Biochemist: What is the target?

Structural biologist: It is an excisionase-family DNA-binding domain from Roseovarius. The site is largely helical, with neighbouring loops contributing.

Biochemist: The target sequence is: MMNSKRKKVFFSIKEVADTLGVNERTVRRWITVGDLSGHRVGRQWRISLQDIEAFLSERYSRAHATSAKVLFWNV

The starting antibody Fv, numbered sequentially along each chain, is: VH: QVQLQQPGAELVMPGASVKLSCKASGYNSLYYIMHWVKQRPGEGLEWIGEIVPLLGITNDNQKFKGKATLTVDKSSSTAYMQLSSLTSEDSAVYYCARSPIVDEYGGAMDYWGQGTSVTVSS VL: DIQMTQSPSSLSASLGGKVTITCKASQDISYYLAWYQHKPGKGPRLLIHYASILRPGIPSRFSGSGSGRDYSFSISNLEPVDIATYYCLQYYGPLTFGAGTKLELK

Predicted starting complex, target first:
């Protein structure tokens, strides 16, 4: 077996949704509003690991800093 | 199926340290928060703190500052909590539990381990 | 810290009956409240989150409601498997639990 160093570097919307435990509609909304970055390749979205990490880092930092009370109005 | 596996019991000496483990399986633990919760005999549940493996960040209950240290081994999907300078007050059941980093409804702890019973001999 | 006052500390009720447990927070927690079932020898089980949202797979005889500081949890059509201790948890800020309610059947 070759070195198992190959890692998934791009995720589909479905893969992001499954990984984070949310609906695909939620992931599409994050992309649409600009909170989650990604690239279109044809009709498919590709979301990098770096895109996911930046998004999650921002969301965790907001929740931690404010005890979530300011972020409750995220509609 | 999401599982958080914890050893059942630890017997330890006063003044010593113990390192409790919580092995995650059935999901990608990198993208979830791992919490630790204490329950003394006959008492309720008390949150100790949390670790975010993806970000390498911890957020601890100030009550446990200096008592509990949270770490993770990403390659084995195992979270650890080290308890130092053990006293009888540390005799309790300790649970690990996960929560999502992002959730439409704020992310409650949705899966728990079965707990490790720590007994500090007198 | 946000303190959670859970009432009552224990309940005794009949099969098929209904019980209600309350939690009052020391400040507005904006629906960031969960209810857990805890049986001896097992980890707690999430029943309800965001005050009223039933976790998938949890029977509809469990329900939650409330807002602001005041929250309620109910079990209808009580079954023997419902014997447990129940806890509320606020997750608006640093996590704190209610003291628990021990449910017994008559």
């Amino acid at each position: 077996m070759m070195n198992s160093k190959r890692k998934k570097v791009f995720f589909s919307i479905k893969e992001v949704a499954d990984t984070l435990g949310v609906n695909e509609r939620t992931v599409r909304r994050w992309i649409t509003v600009g909170d989650l970055s990604g690239h279109r390749v044809g009709r498919q979205w590709r979301i990098s690991l770096q895109d996911i990490e930046a998004f999650l880092s921002e969301r965790y930092s907001r929740a931690h800093a404010t005890s979530a009370k300011v972020l409750f109005w995220n509609v | 199926q999401v599982q958080l596996q914890q050893p059942g019991a630890e017997l330890v000496m006063p003044g010593a340290s113990v390192k409790l483990s919580c092995k995650a399986s059935g999901y990608n633990s990198l993208y979830y928060i791992m919490h630790w919760v204490k329950q003394r005999p006959g008492e309720g549940l008390e949150w100790i703190g949390e670790i975010v493996p993806l970000l390498g960040i911890t957020n601890d209950n100030q009550k446990f500052k200096g008592k509990a240290t949270l770490t993770v081994d990403k390659s084995s999907s195992t979270a650890y909590m080290q308890l130092s300078s053990l006293t009888s007050e540390d005799s309790a059941v300790y649970y690990c539990a996960r929560s999502p980093i992002v959730d439409e409804y704020g992310g409650a702890m949705d899966y728990w381990g079965q707990g490790t019973s720590v007994t500090v001999s007198s | 810290d946000i303190q959670m006052t859970q009432s009552p500390s224990s309940l005794s009720a009949s099969l098929g009956g209904k019980v209600t447990i309350t939690c009052k927070a020391s400040q507005d927690i904006s629906y960031y409240l969960a209810w857990y079932q805890h049986k001896p020898g097992k980890g707690p089980r999430l029943l309800i989150h965001y005050a009223s949202i039933l976790r998938p797979g949890i029977p509809s005889r469990f329900s939650g409601s409330g807002s602001g500081r005041d929250y309620s949890f109910s079990i209808s059509n009580l079954e023997p498997v419902d014997i447990a201790t129940y806890y509320c948890l606020q997750y608006y800020g640093p996590l704190t639990f209610g003291a628990g309610t021990k449910l017994e059947l008559k």

What is the evidence?

Structural biologist: All structures and binding outcomes here are computed, not measured.

Biochemist: What does heavy Y31→L do, in CDR-H1?

Structural biologist: Predicted binding is greatly reduced. The tyrosine rests against target T19, L20, L49, I52 and L56, a mostly hydrophobic patch. Leucine yields no reliable pose, suggesting that hydrophobicity alone is insufficient.

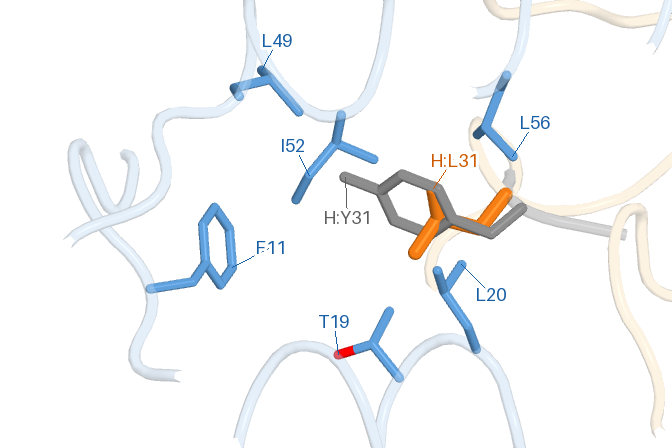
Heavy Y31→L near target L20, L49 and I52, with the old side chain gray, the new one orange and target residues blue. Only one of the repeated predictions is pictured each time, with dashes for its possible hydrogen bonds; the discussion ignores those that don't recur across predictions.

Biochemist: And heavy Y31→A?

Structural biologist: It ranks worse than the start. The model cannot place the antibody with confidence; a methyl group probably leaves the patch uncovered.

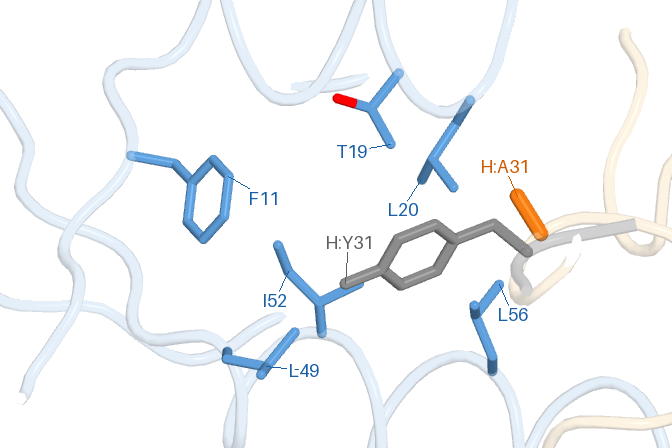
Heavy Y31→A near target T19, L20 and I52.

Biochemist: How about heavy Y31→M?

Structural biologist: Predicted affinity decreases, and the pose is again uncertain. Methionine is long and flexible but lacks a ring's broad face, which may matter here.

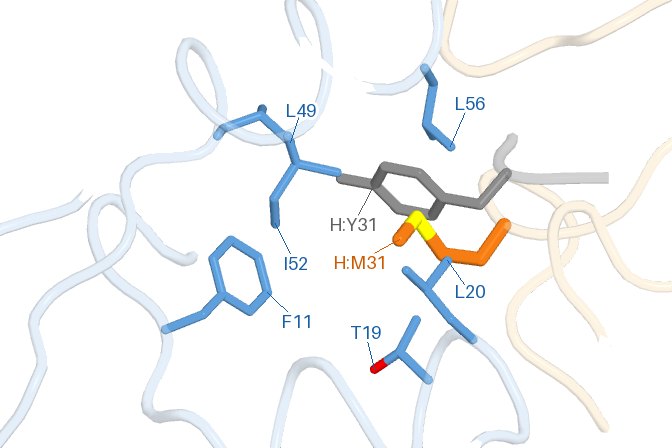
Heavy Y31→M near target L20, L49 and L56.

Biochemist: What about heavy Y31→F?

Structural biologist: Predicted binding is improved, making this the running best. The pose shifts, and phenylalanine keeps target T19, L20, L49 and I52 while losing L56. I infer that the patch favors an aromatic ring and has little use for the hydroxyl.

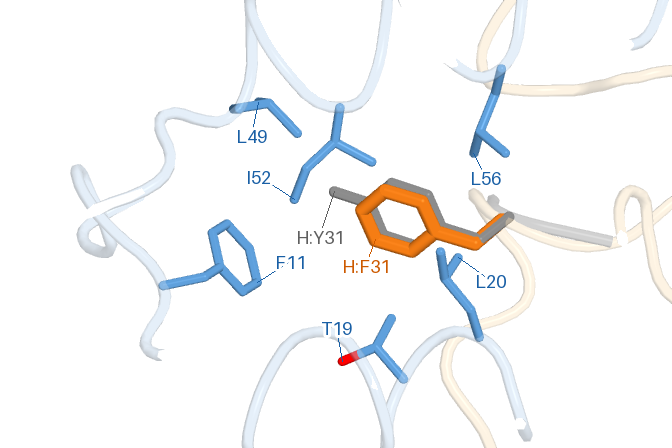
Heavy Y31→F near target T19, L20, L49 and I52.

Biochemist: On that background, what does heavy I101→F / light Y92→L do?

Structural biologist: The pair comes out far behind in the prediction. Heavy I101 in CDR-H3 touches target L56, and light Y92 in CDR-L3 touches target A68. No dependable pose emerges after the changes, and neither can be blamed individually.

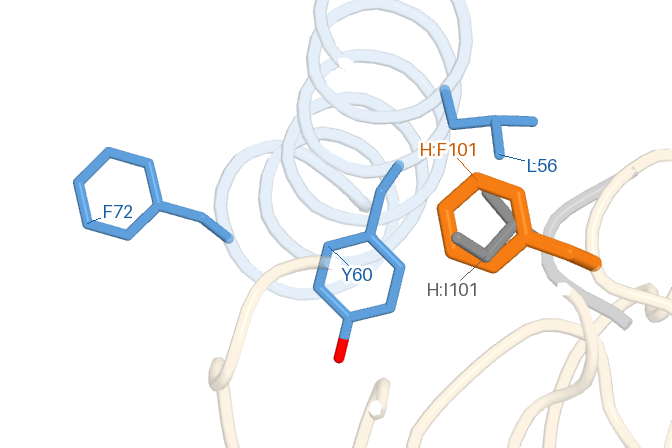
Heavy I101→F near target L56, Y60 and F72.

Biochemist: And heavy V102→L, in CDR-H3?

Structural biologist: It ranks far worse. Valine nestles among target L20, W30, F55, L56 and R59; leucine gives up F55 and R59 and picks up W73. Despite gains elsewhere, including a salt bridge from heavy E50 to target K69, heavy Y32 loses its hydrogen bond to the target T19 backbone and heavy I33 leaves target Y60. The longer side chain may unsettle the fit.

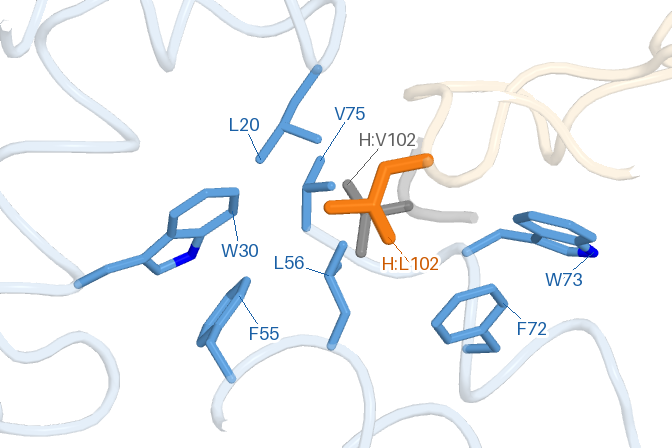
Heavy V102→L near target L20, W30, F55 and L56.

Biochemist: What happens with heavy L55→Y, in CDR-H2?

Structural biologist: It is predicted to be strongly deleterious. Leucine lies against target S57 and Y60, whereas tyrosine gives no trustworthy pose. Perhaps the ring is too bulky for that helix surface.

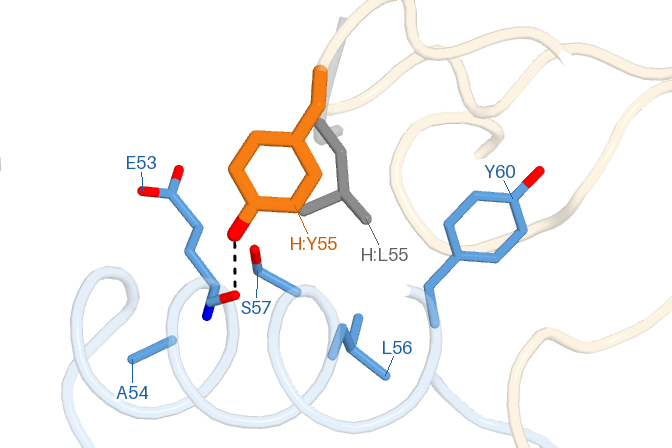
Heavy L55→Y near target S57 and Y60.

Biochemist: And next door, heavy G56→D?

Structural biologist: That comes out ahead in the prediction and joins heavy F31 in the running best. The pose shifts, but neither residue holds a steady contact with the target, so contacts do not explain the gain.

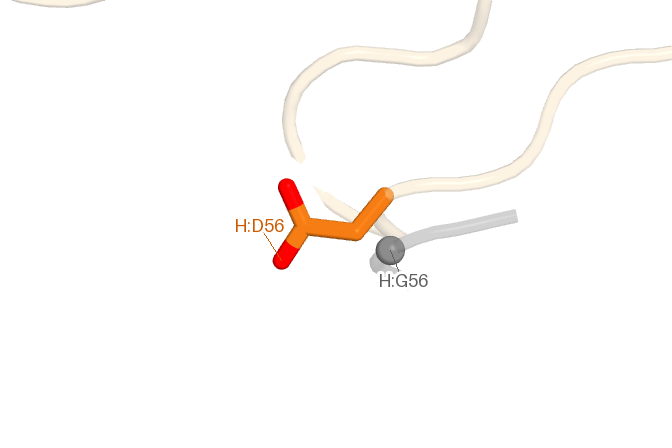
Heavy G56→D, with no target residue close enough to be drawn.

Biochemist: With heavy D56 present, how does heavy L55→Y fare?

Structural biologist: Predicted affinity again decreases sharply. Leucine's packing with target S57 and Y60 gives way to an uncertain pose, so the neighbouring aspartate does not rescue tyrosine.

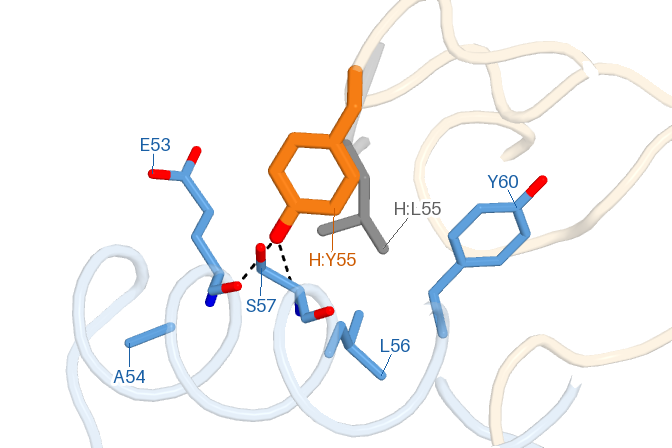
Heavy L55→Y near target E53, S57 and Y60.

Biochemist: What about heavy Y32→L / E50→D?

Structural biologist: Predicted binding is much reduced. In the running best, heavy Y32 in CDR-H1 hydrogen-bonds to the target T19 backbone, while heavy E50 in CDR-H2 bonds to target Y60 and H64 and lies against Y60. Leucine has no hydroxyl and aspartate has less reach, so either could matter, but there is no reliable pose to inspect.

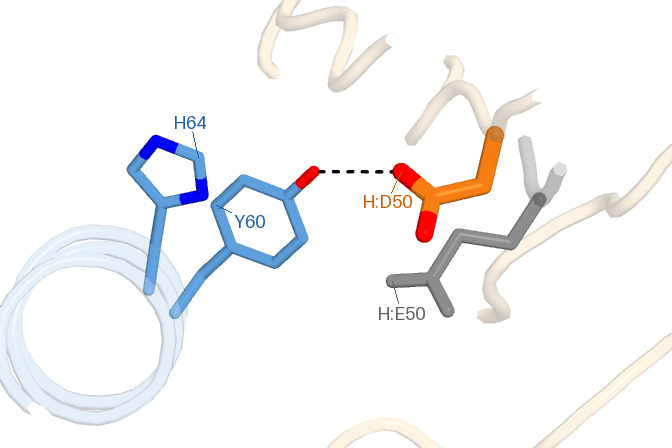
Heavy E50→D near target Y60 and H64.

Biochemist: How does heavy S29→F do, in CDR-H1?

Structural biologist: It ranks far worse. Neither side chain engages the target steadily, so the effect looks indirect. The pose shifts, bringing new contacts with target K69 and V70 and returning heavy F31 to target L56, but heavy L54 loses target L56 and heavy L55 loses target Y60.

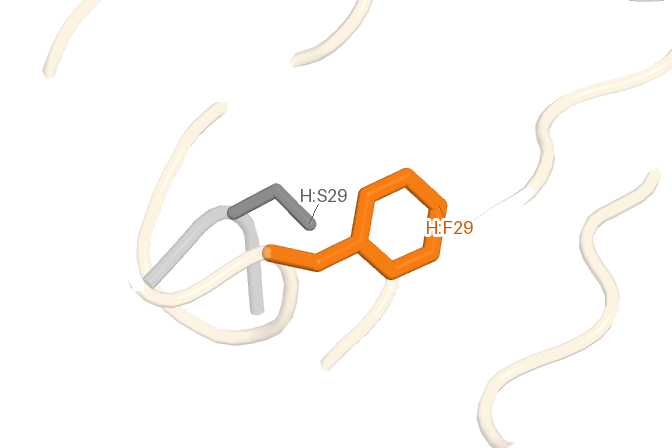
Heavy S29→F, with no target residue near enough to be drawn.

Biochemist: And heavy Y32→V?

Structural biologist: The change is predicted to be highly deleterious. The bond to the target T19 backbone disappears, and valine finds no lasting contact. In the shifted pose, heavy F31 loses target L20 and I52, and heavy I33 trades target Y60 for F72. The tyrosine probably helps hold CDR-H1 against the hydrophobic patch.

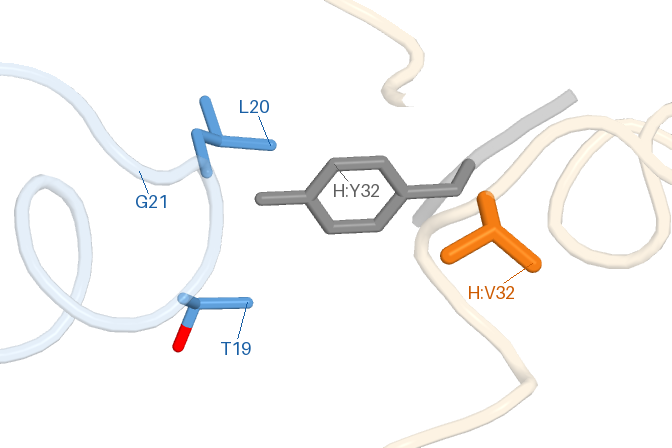
Heavy Y32→V near target T19, L20 and G21.

Biochemist: What does the step to heavy N28→D / P100→S bring?

Structural biologist: Predicted affinity increases greatly, and both changes enter the running best. Neither original residue has a steady contact; afterwards heavy D28 in CDR-H1 only grazes target T19, and heavy S100 in CDR-H3 still has none. The pose shifts, however. Heavy F31 adds target F11 and L56, and heavy Y32 bonds to the target L20 backbone, although heavy L54 loses target L56 and heavy V102 loses target L20 and L56. Better seating of CDR-H1 may explain the gain, but neither change can be credited alone.

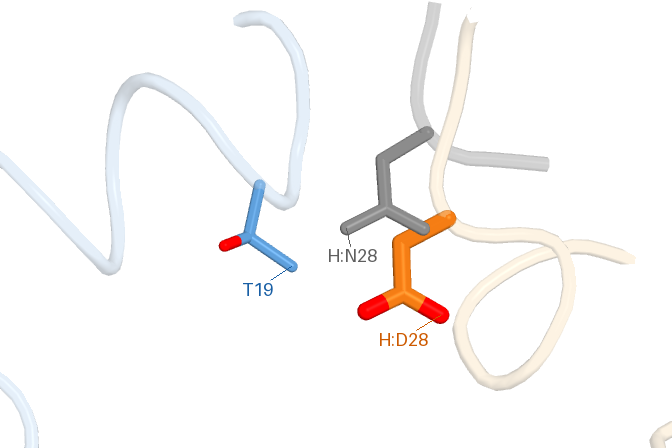
Heavy N28→D near target T19.

Biochemist: What about heavy N59→M, in CDR-H2?

Structural biologist: Predicted binding is essentially unchanged, so the running best keeps asparagine. That residue just brushes target Y60, H64, W73 and N74. Methionine packs against target H64, but heavy E50 loses its hydrogen bond to that histidine, and the two effects may cancel.

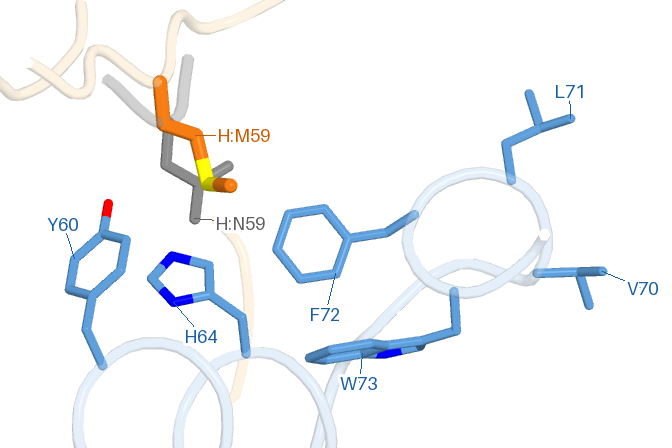
Heavy N59→M near target Y60, H64 and W73.

Biochemist: And heavy N59→V / V102→Y?

Structural biologist: They come out far behind in the prediction. Heavy V59 settles against target H64. Heavy Y102 keeps valine's contacts with target W30 and F55, adds L20, V22 and L56, and bonds to the L20 backbone. Yet the pose shifts: heavy Y32 loses a bond to the target G21 backbone, and heavy E50 loses its packing with target Y60 and its bond to H64. Local gains seem to come at the expense of established contacts, though the two changes cannot be separated.

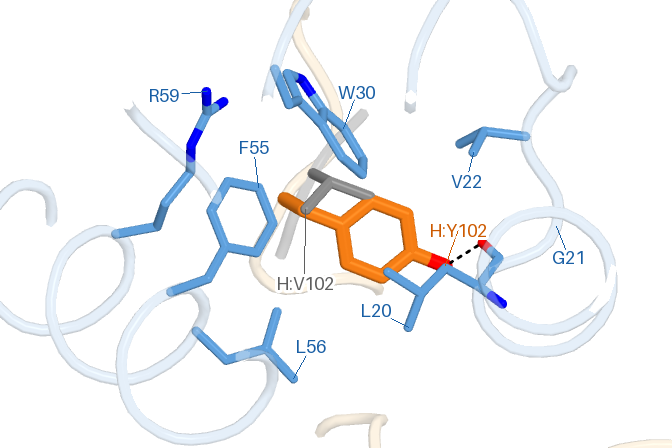
Heavy V102→Y near target L20, V22, W30 and F55.

Biochemist: Which design is best overall?

Structural biologist: The one carrying heavy N28→D / Y31→F / G56→D / P100→S. It ranks far better than the start and has a confidently predicted interface.

Its sequence is: VH: QVQLQQPGAELVMPGASVKLSCKASGYDSLFYIMHWVKQRPGEGLEWIGEIVPLLDITNDNQKFKGKATLTVDKSSSTAYMQLSSLTSEDSAVYYCARSSIVDEYGGAMDYWGQGTSVTVSS VL: DIQMTQSPSSLSASLGGKVTITCKASQDISYYLAWYQHKPGKGPRLLIHYASILRPGIPSRFSGSGSGRDYSFSISNLEPVDIATYYCLQYYGPLTFGAGTKLELK

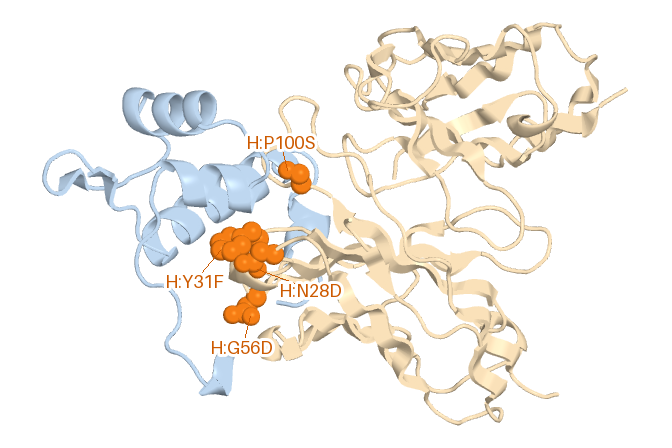
The whole final complex, with the target pale blue, the binder pale orange and side chains that differ from the start as orange spheres.

Biochemist: So what does this target want from a binder?

Structural biologist: The predictions favor an aromatic ring at heavy 31, preferably phenylalanine, over the patch formed by target F11, T19, L20, L49, I52 and L56. Beside it, they favor tyrosine at heavy 32, hydrogen-bonding to the target backbone from T19 to G21, and a compact valine at heavy 102 against target W30 and F55.

Target Y60 is the other hub. Aliphatic heavy I33, V52, L55, I57 and I101 surround it, while heavy E50 bonds to it and to target H64. Light Y92 and P94 add contacts with target T66 and V70. Away from the main contacts, the predictions favor heavy D56 and the pairing of heavy D28 with S100.

They disfavor leucine, alanine or methionine at heavy 31, losing the tyrosine at heavy 32, and extra bulk at heavy 29, 55 or 102. New contacts appear to be worth little when they displace those around target L20 and Y60.